Scientist: The surface this nanobody covers runs from a strand into a helix, with neighbouring loops, on a glyoxalase-like domain protein from Spirochaetota.

The target is MVFDHVGYRSYQKREKEFYYKPNKVWITDAQMHPFKVEWLRYEDDSPVPEPVKSQPHIGFRVDNLEQAMKDLEILLGPMRIDEHKRVVFCRSQDGVVVELLEISPDI

The starting binder, numbered sequentially, is QVQLAESGGGLVQPGGSLRLSCSASGGISNIEWVGWYRQAPGKQRELVASINLALGGLTNYADSVKGRFTISRDNVEKRVYLEMNNLKPEDTAVYYCNAYAYYKDYWGQGTQVTVSS

Computed backbone of the complex, before any changes:
């Protein structure tokens, strides 16, 4: 499992936000941040549940999503983001919000 | 390249029904959200119904159409429908299909719905 990003909720508009319509959230590109931070600014009627909106989360890339999530509490997903990427938000036994990312190669 | 096509518009009397269809050419495999918008002459385009495919098909409706309009999808034919019942003159507008995939919005050309006696 490989570290990918840290997500933090933002209450302010930030530069170079892009909108992810299904979650009603404005997001910044973590690759452009020196500490791999992804800022998330949720609209008031976002369908994303708590604690996913309110708590910071740590993103990890995994080889198999179902295997990686099997001992974790599922908070949201699994959901497919694009042809190559599925994600799931989980909570660890000690209460950490984790986003697991399965990225398939272009074969 | 994604191209959307609407069909099913037309002229109908008050109280009547129409079913709009939205399809995508080019074999789109990752549409995450679909909405039906409408625009009457001189008014701003407004969202009337949506289906959130990224979140298991969660639907949402504008208050003005709740109980009369139903959005649905057919996974086999890969189509999204808007069933419009008990149509009123206020529903007269051009209806547009909008699909969201890979952080991009795609729009159809629109189909006219006219509700008149």

What holds them together?

Colleague: Every structure and outcome here is computed, not measured. The binder gathers around the target's Phe18 to Pro22, where an aromatic strand ends at a lysine and a proline. It also reaches the target's Pro47, Asp82 and Glu83.

Scientist: Does the binder's Tyr100Val mutant lose affinity?

Colleague: Yes, predicted affinity drops. In CDR3, Tyr100 hydrogen-bonds to the backbone of target Tyr19 and lies against Tyr20, Lys21 and Pro22. Valine lacks both ring and hydroxyl, and no reliable pose emerges.

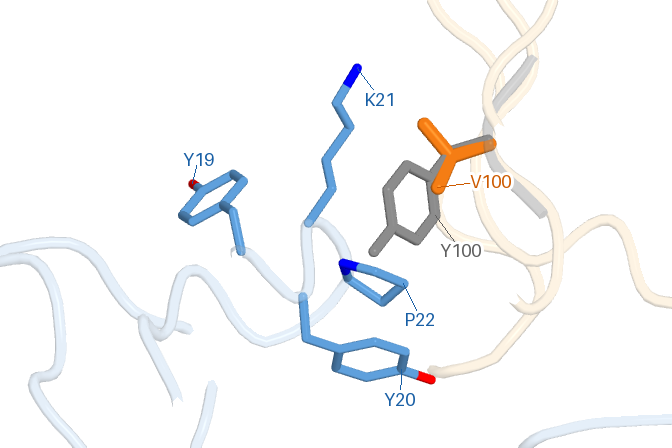
Tyr100Val overlaid on the earlier pose by target Tyr19 to Pro22, with the old side chain gray, the new orange and target residues blue. Here and below, any dashes link polar atoms that lie close in one sampled model; the text counts only contacts that most of the models share.

Scientist: Could Asn30Gln+Tyr103Phe+Asp105Arg give a tighter hold?

Colleague: No, the modelled hold is looser, with no settled pose. Binder Asn30 grazes target Arg80, Tyr103 rests on target Phe18 and Tyr20, and Asp105 forms a salt bridge with target Lys21. Arginine could repel that lysine, but no swap is isolated.

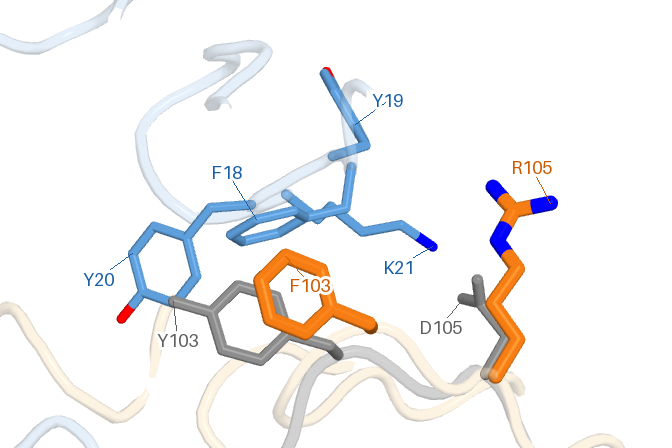
Tyr103Phe+Asp105Arg overlaid on the earlier pose by target Phe18 to Lys21.

Scientist: Suppose Tyr103Asp were present. Would the binder be poorer?

Colleague: Yes, poorer by prediction, and its placement is uncertain. A short, charged side chain probably cannot replace a ring against the target's Phe18 and Tyr20.

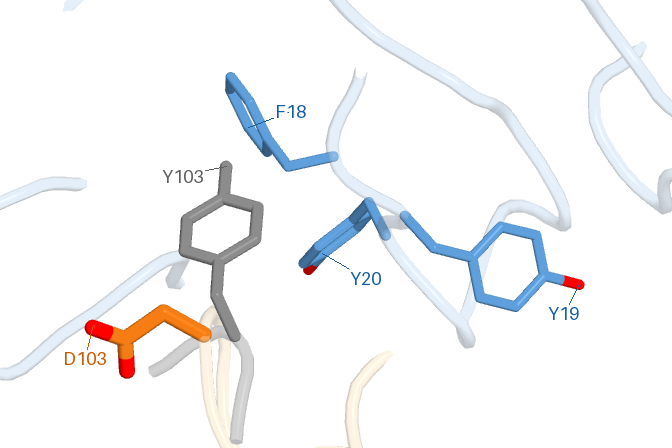
Tyr103Asp overlaid on the earlier pose by target Phe18, Tyr19 and Tyr20.

Scientist: Does Glu32Met cost affinity?

Colleague: Yes, computed affinity falls, without a dependable pose. CDR1's Glu32 touches and hydrogen-bonds to target Tyr20. Methionine is similar in length but a poor hydrogen-bond partner, which may explain the loss.

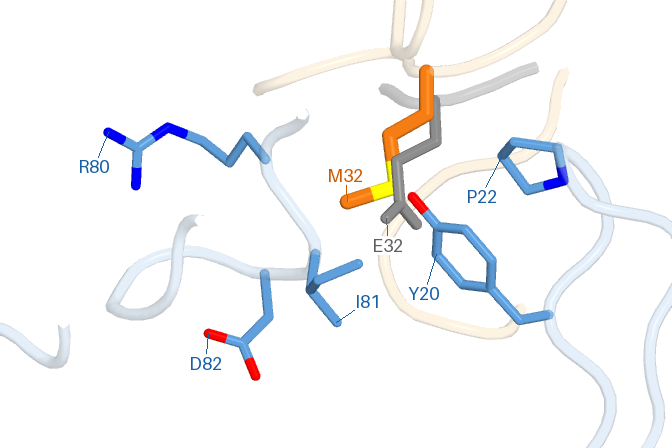
Glu32Met near target Tyr20, Pro22 and Arg80 to Asp82.

Scientist: Could Trp33Tyr tighten the hold?

Colleague: No, the predicted hold stays similar. CDR1's Trp33 covers target Lys21 and Pro22. Tyrosine keeps only Lys21, while binder Tyr37 gains a hydrogen bond to that lysine, perhaps compensating. The starting design remains the best so far.

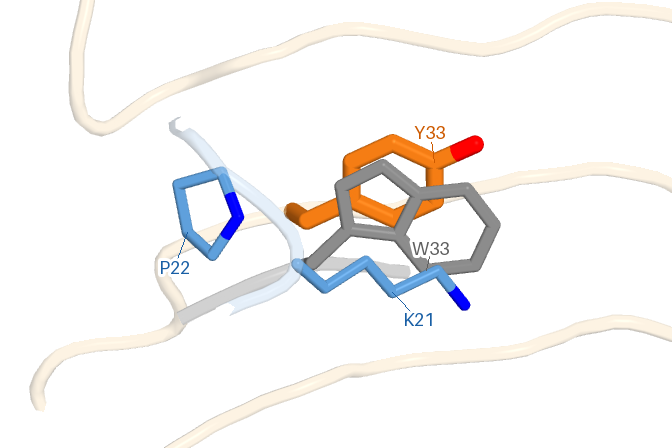
Trp33Tyr beside target Lys21 and Pro22.

Scientist: With Ala101Lys, would it be a poorer binder?

Colleague: No, it is predicted to be far better, becoming the best design so far. Neither residue at this CDR3 position touches the target steadily, so contacts don't explain the gain.

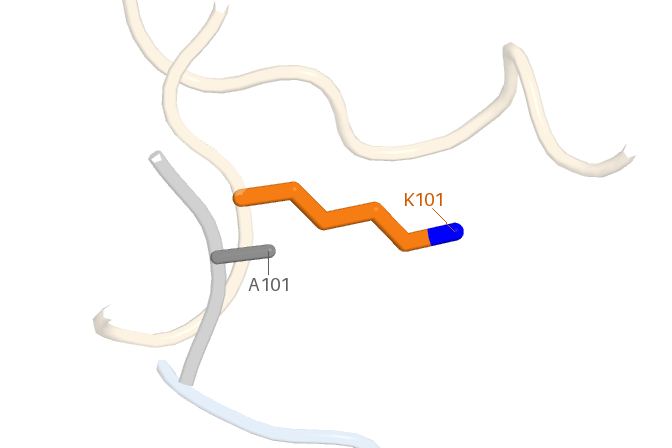
Ala101Lys, with no target residue close enough to draw.

Scientist: With Lys101 kept, does Trp33Glu+Tyr103Leu+Asp105Leu lose affinity?

Colleague: Yes, the predicted loss is large, and no clear pose forms. The binder gives up rings that cover target Phe18 to Pro22, along with its salt bridge to Lys21. Their shares of the loss can't be separated.

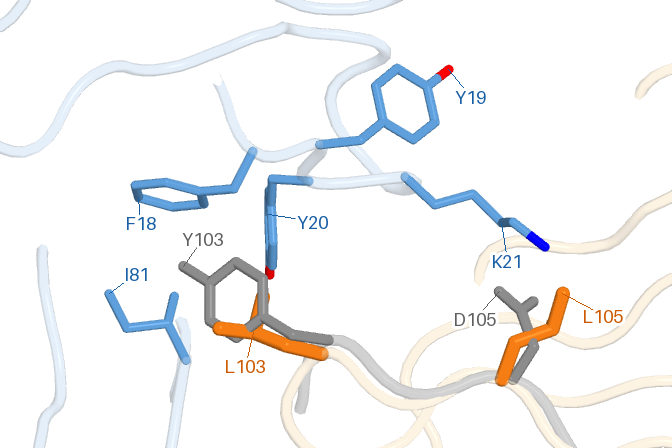
Tyr103Leu+Asp105Leu overlaid on the earlier pose by target Phe18 to Lys21 and Ile81.

Scientist: Could Ala54Val make the grip tighter?

Colleague: No, the modelled grip is far looser, with no trustworthy pose. CDR2's Ala54 sits against target Pro22, and a branched side chain may fit badly with the surrounding binder residues as they stand.

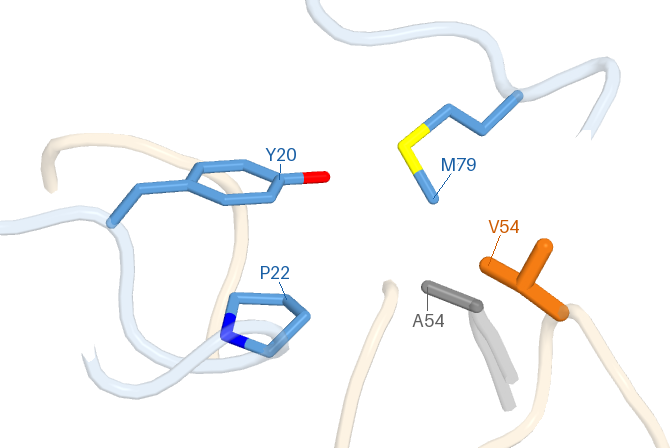
Ala54Val overlaid on the earlier pose by target Tyr20, Pro22 and Met79.

Scientist: Suppose we had Tyr100His. A poorer binder?

Colleague: Yes, far poorer in the predictions, and not reliably placed. Binder Tyr100 now hydrogen-bonds to the backbone of both Tyr19 and Lys21 on the target. Histidine is aromatic and polar, but probably too short to substitute.

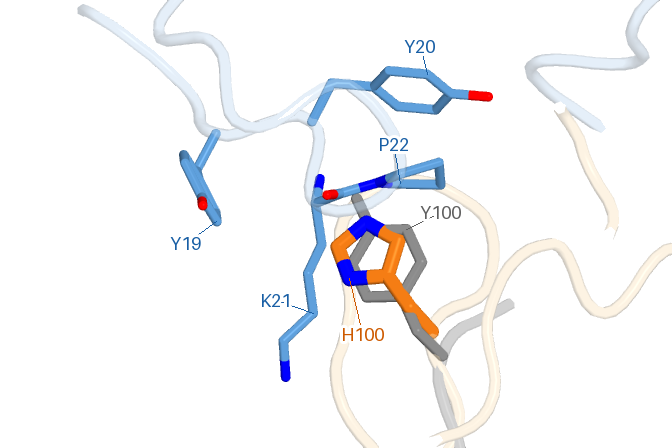
Tyr100His beside target Tyr19 to Pro22.

Scientist: Does Ala54Val+Leu55Tyr+Asn98Ser lower affinity?

Colleague: No, it gains predicted affinity and becomes the best design so far. In CDR2, Leu55 touches only target Pro47, whereas Tyr55 adds Leu76 and Asn23, hydrogen-bonding to the latter. Binder Val54 stays on target Pro22, and CDR3's Ser98 gives up asparagine's hydrogen bond to target Lys21. Valine's effect apparently depends on its company.

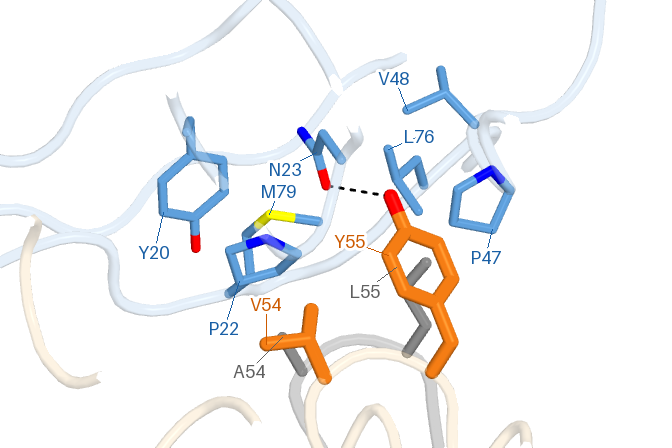
Leu55Tyr+Ala54Val near target Pro22, Asn23, Pro47 and Leu76.

Scientist: Keeping Val54 and Ser98, could Tyr55Leu give a firmer hold?

Colleague: No, the computed hold is far looser. Leucine touches target Pro47 and Leu76 but loses Asn23. This isolates tyrosine as important in that combination, plausibly because it offers both a hydrophobic face and a hydrogen bond.

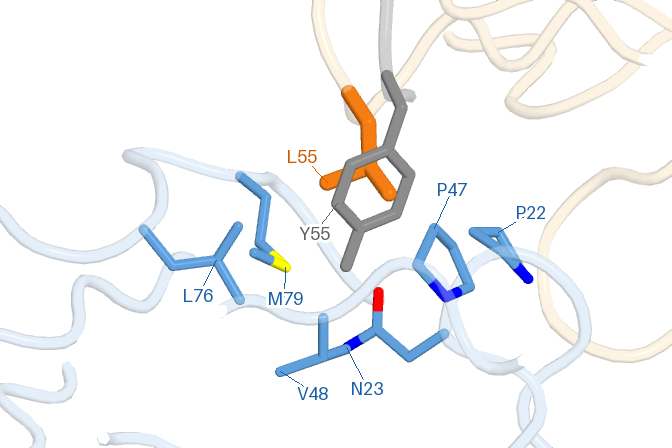
Tyr55Leu near target Asn23, Pro47 and Leu76.

Scientist: If Asn30Asp were present, would binding be poorer?

Colleague: No, predicted binding improves, making this the best design so far. CDR1's Asn30 only brushes target Arg80, and aspartate makes no lasting contact. Longer-range attraction to the arginine is possible, but the contacts don't establish it.

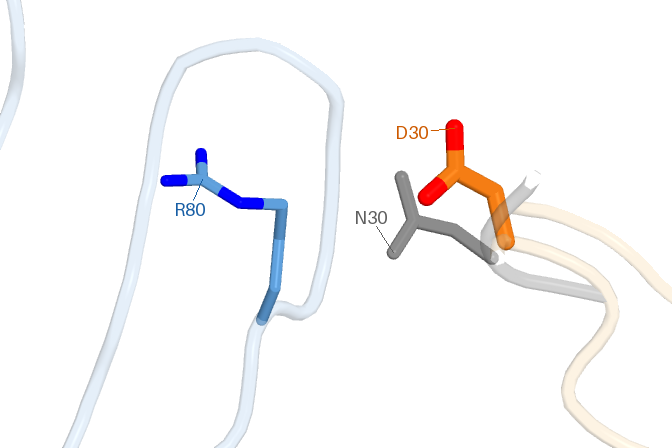
Asn30Asp near target Arg80.

Scientist: With Asp30 carried forward, does Tyr55Met lose affinity?

Colleague: Yes, modelled affinity is lost. Methionine touches target Asn23, Pro47, Val48 and Leu76, and binder Val54 reaches target Met79. But the hydrogen bond to Asn23 disappears, and broader packing seemingly doesn't replace it.

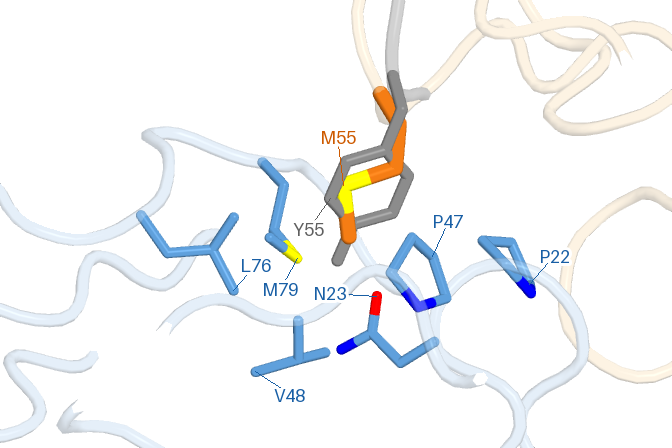
Tyr55Met near target Asn23, Pro47, Val48 and Leu76.

Scientist: Could Asn52Ile strengthen the hold?

Colleague: No, a far looser hold is predicted. CDR2's Asn52 hydrogen-bonds to the backbone of target Pro22, while isoleucine touches Pro47 instead. Binder Val54 and Tyr55 pick up target Met79, but Tyr55 loses Pro47 and binder Glu32 loses Pro22. The asparagine probably positions the loop.

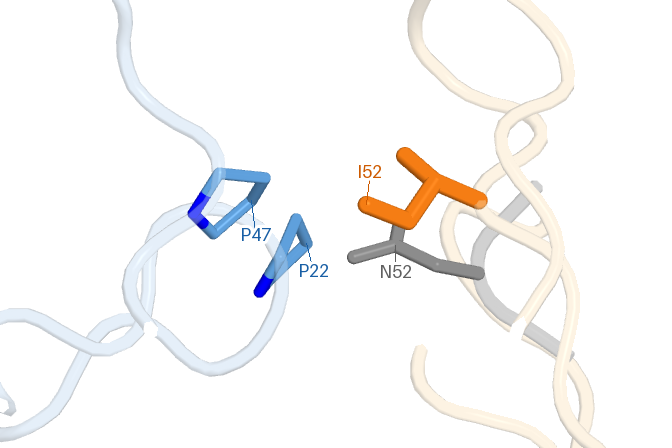
Asn52Ile near target Pro22 and Pro47.

Scientist: Suppose it carried Tyr55Lys+Tyr100Ala+Tyr102Trp. Would it bind more poorly?

Colleague: Yes, far more poorly by computation, with no convincing pose. The binder loses Tyr55 and Tyr100 with their hydrogen bonds, and a bulkier ring replaces CDR3's Tyr102, which lies along target Arg80 to Glu83. Either of the first two might suffice, so tryptophan can't be judged.

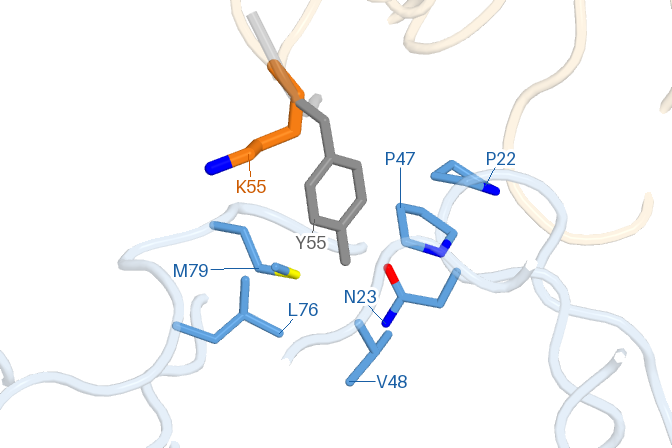
Tyr55Lys overlaid on the earlier pose by target Asn23, Pro47 and Leu76.

Scientist: Does the Tyr55Phe+Tyr102Phe+Tyr103Asn mutant give up affinity?

Colleague: Yes, predicted affinity declines. Binder Phe55 packs more widely but has no hydrogen bond to target Asn23. Its Phe102 keeps the contacts with target Arg80 to Glu83, while its Asn103 only skims target Phe18 to Tyr20. Positions 55 and 103 are likelier causes, though neither is isolated.

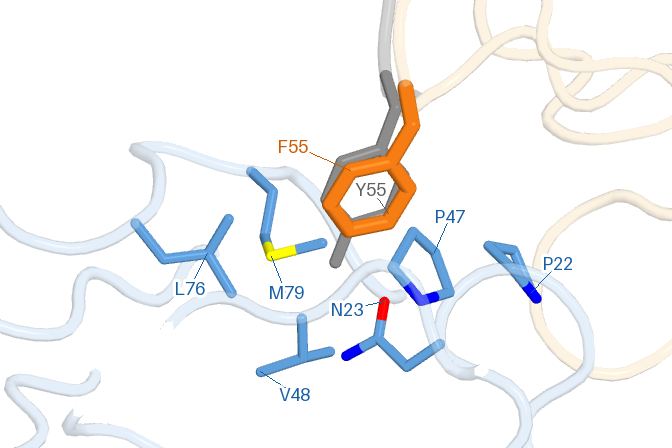
Tyr55Phe near target Pro22, Asn23, Pro47, Val48 and Leu76.

Scientist: Could Tyr100His give the current design a tighter hold?

Colleague: No, the modelled hold is again far looser, and the pose unresolved. The swaps adopted since don't appear to make up for tyrosine's packing and its hydrogen bonds to the backbone of target Tyr19 and Lys21.

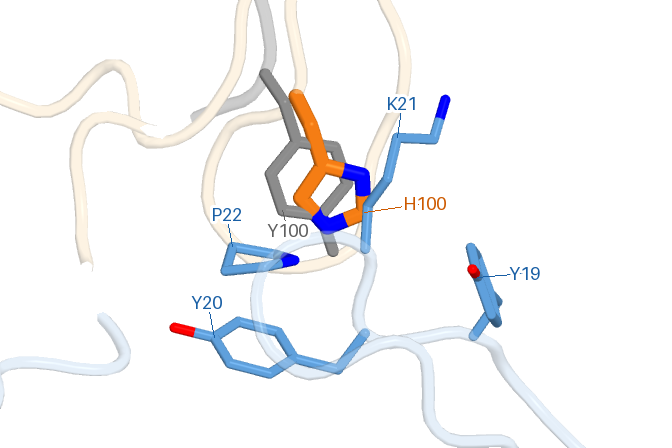
Tyr100His beside target Tyr19, Tyr20, Lys21 and Pro22.

Scientist: Which design is best overall?

Colleague: The one with Asn30Asp+Ala54Val+Leu55Tyr+Asn98Ser+Ala101Lys. It is predicted to bind far better than the start, with a confidently modelled interface.

Its sequence is QVQLAESGGGLVQPGGSLRLSCSASGGISDIEWVGWYRQAPGKQRELVASINLVYGGLTNYADSVKGRFTISRDNVEKRVYLEMNNLKPEDTAVYYCSAYKYYKDYWGQGTQVTVSS

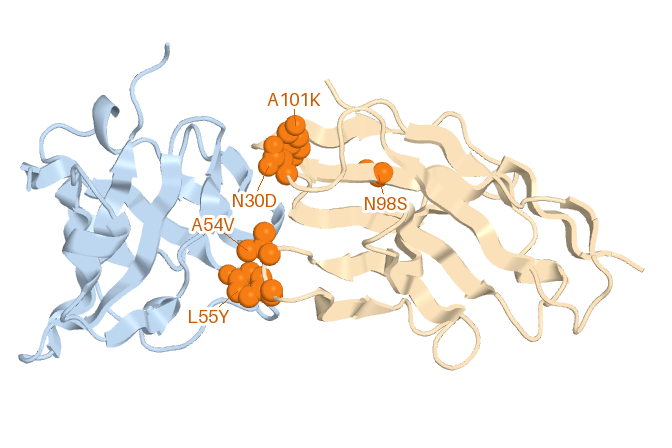
The final complex, with the target pale blue, the binder pale orange and side chains that differ from the start as orange spheres.

Scientist: So what does this target want from a binder?

Colleague: The predictions favor aromatic packing paired with well-placed hydrogen bonds. That means binder Tyr100 along target Tyr19 to Pro22, Tyr55 between target Asn23, Pro47 and Leu76, and Tyr103 over target Phe18 to Tyr20. Binder position 33 accepts tryptophan or tyrosine against target Lys21, and a ring at binder position 102 covers target Arg80 to Glu83.

They also favor polar partners: binder Asn52 for target Pro22's backbone, Glu32 for target Tyr20 and, less certainly, Asp105 for target Lys21. The binder's Lys101 and Asp30 help without steady contact.

They disfavor shrinking the binder's tyrosines at 100 and 103, introducing Val54 without its companion swaps, and trading hydrogen bonds at 32, 52 or 55 for hydrophobic packing alone.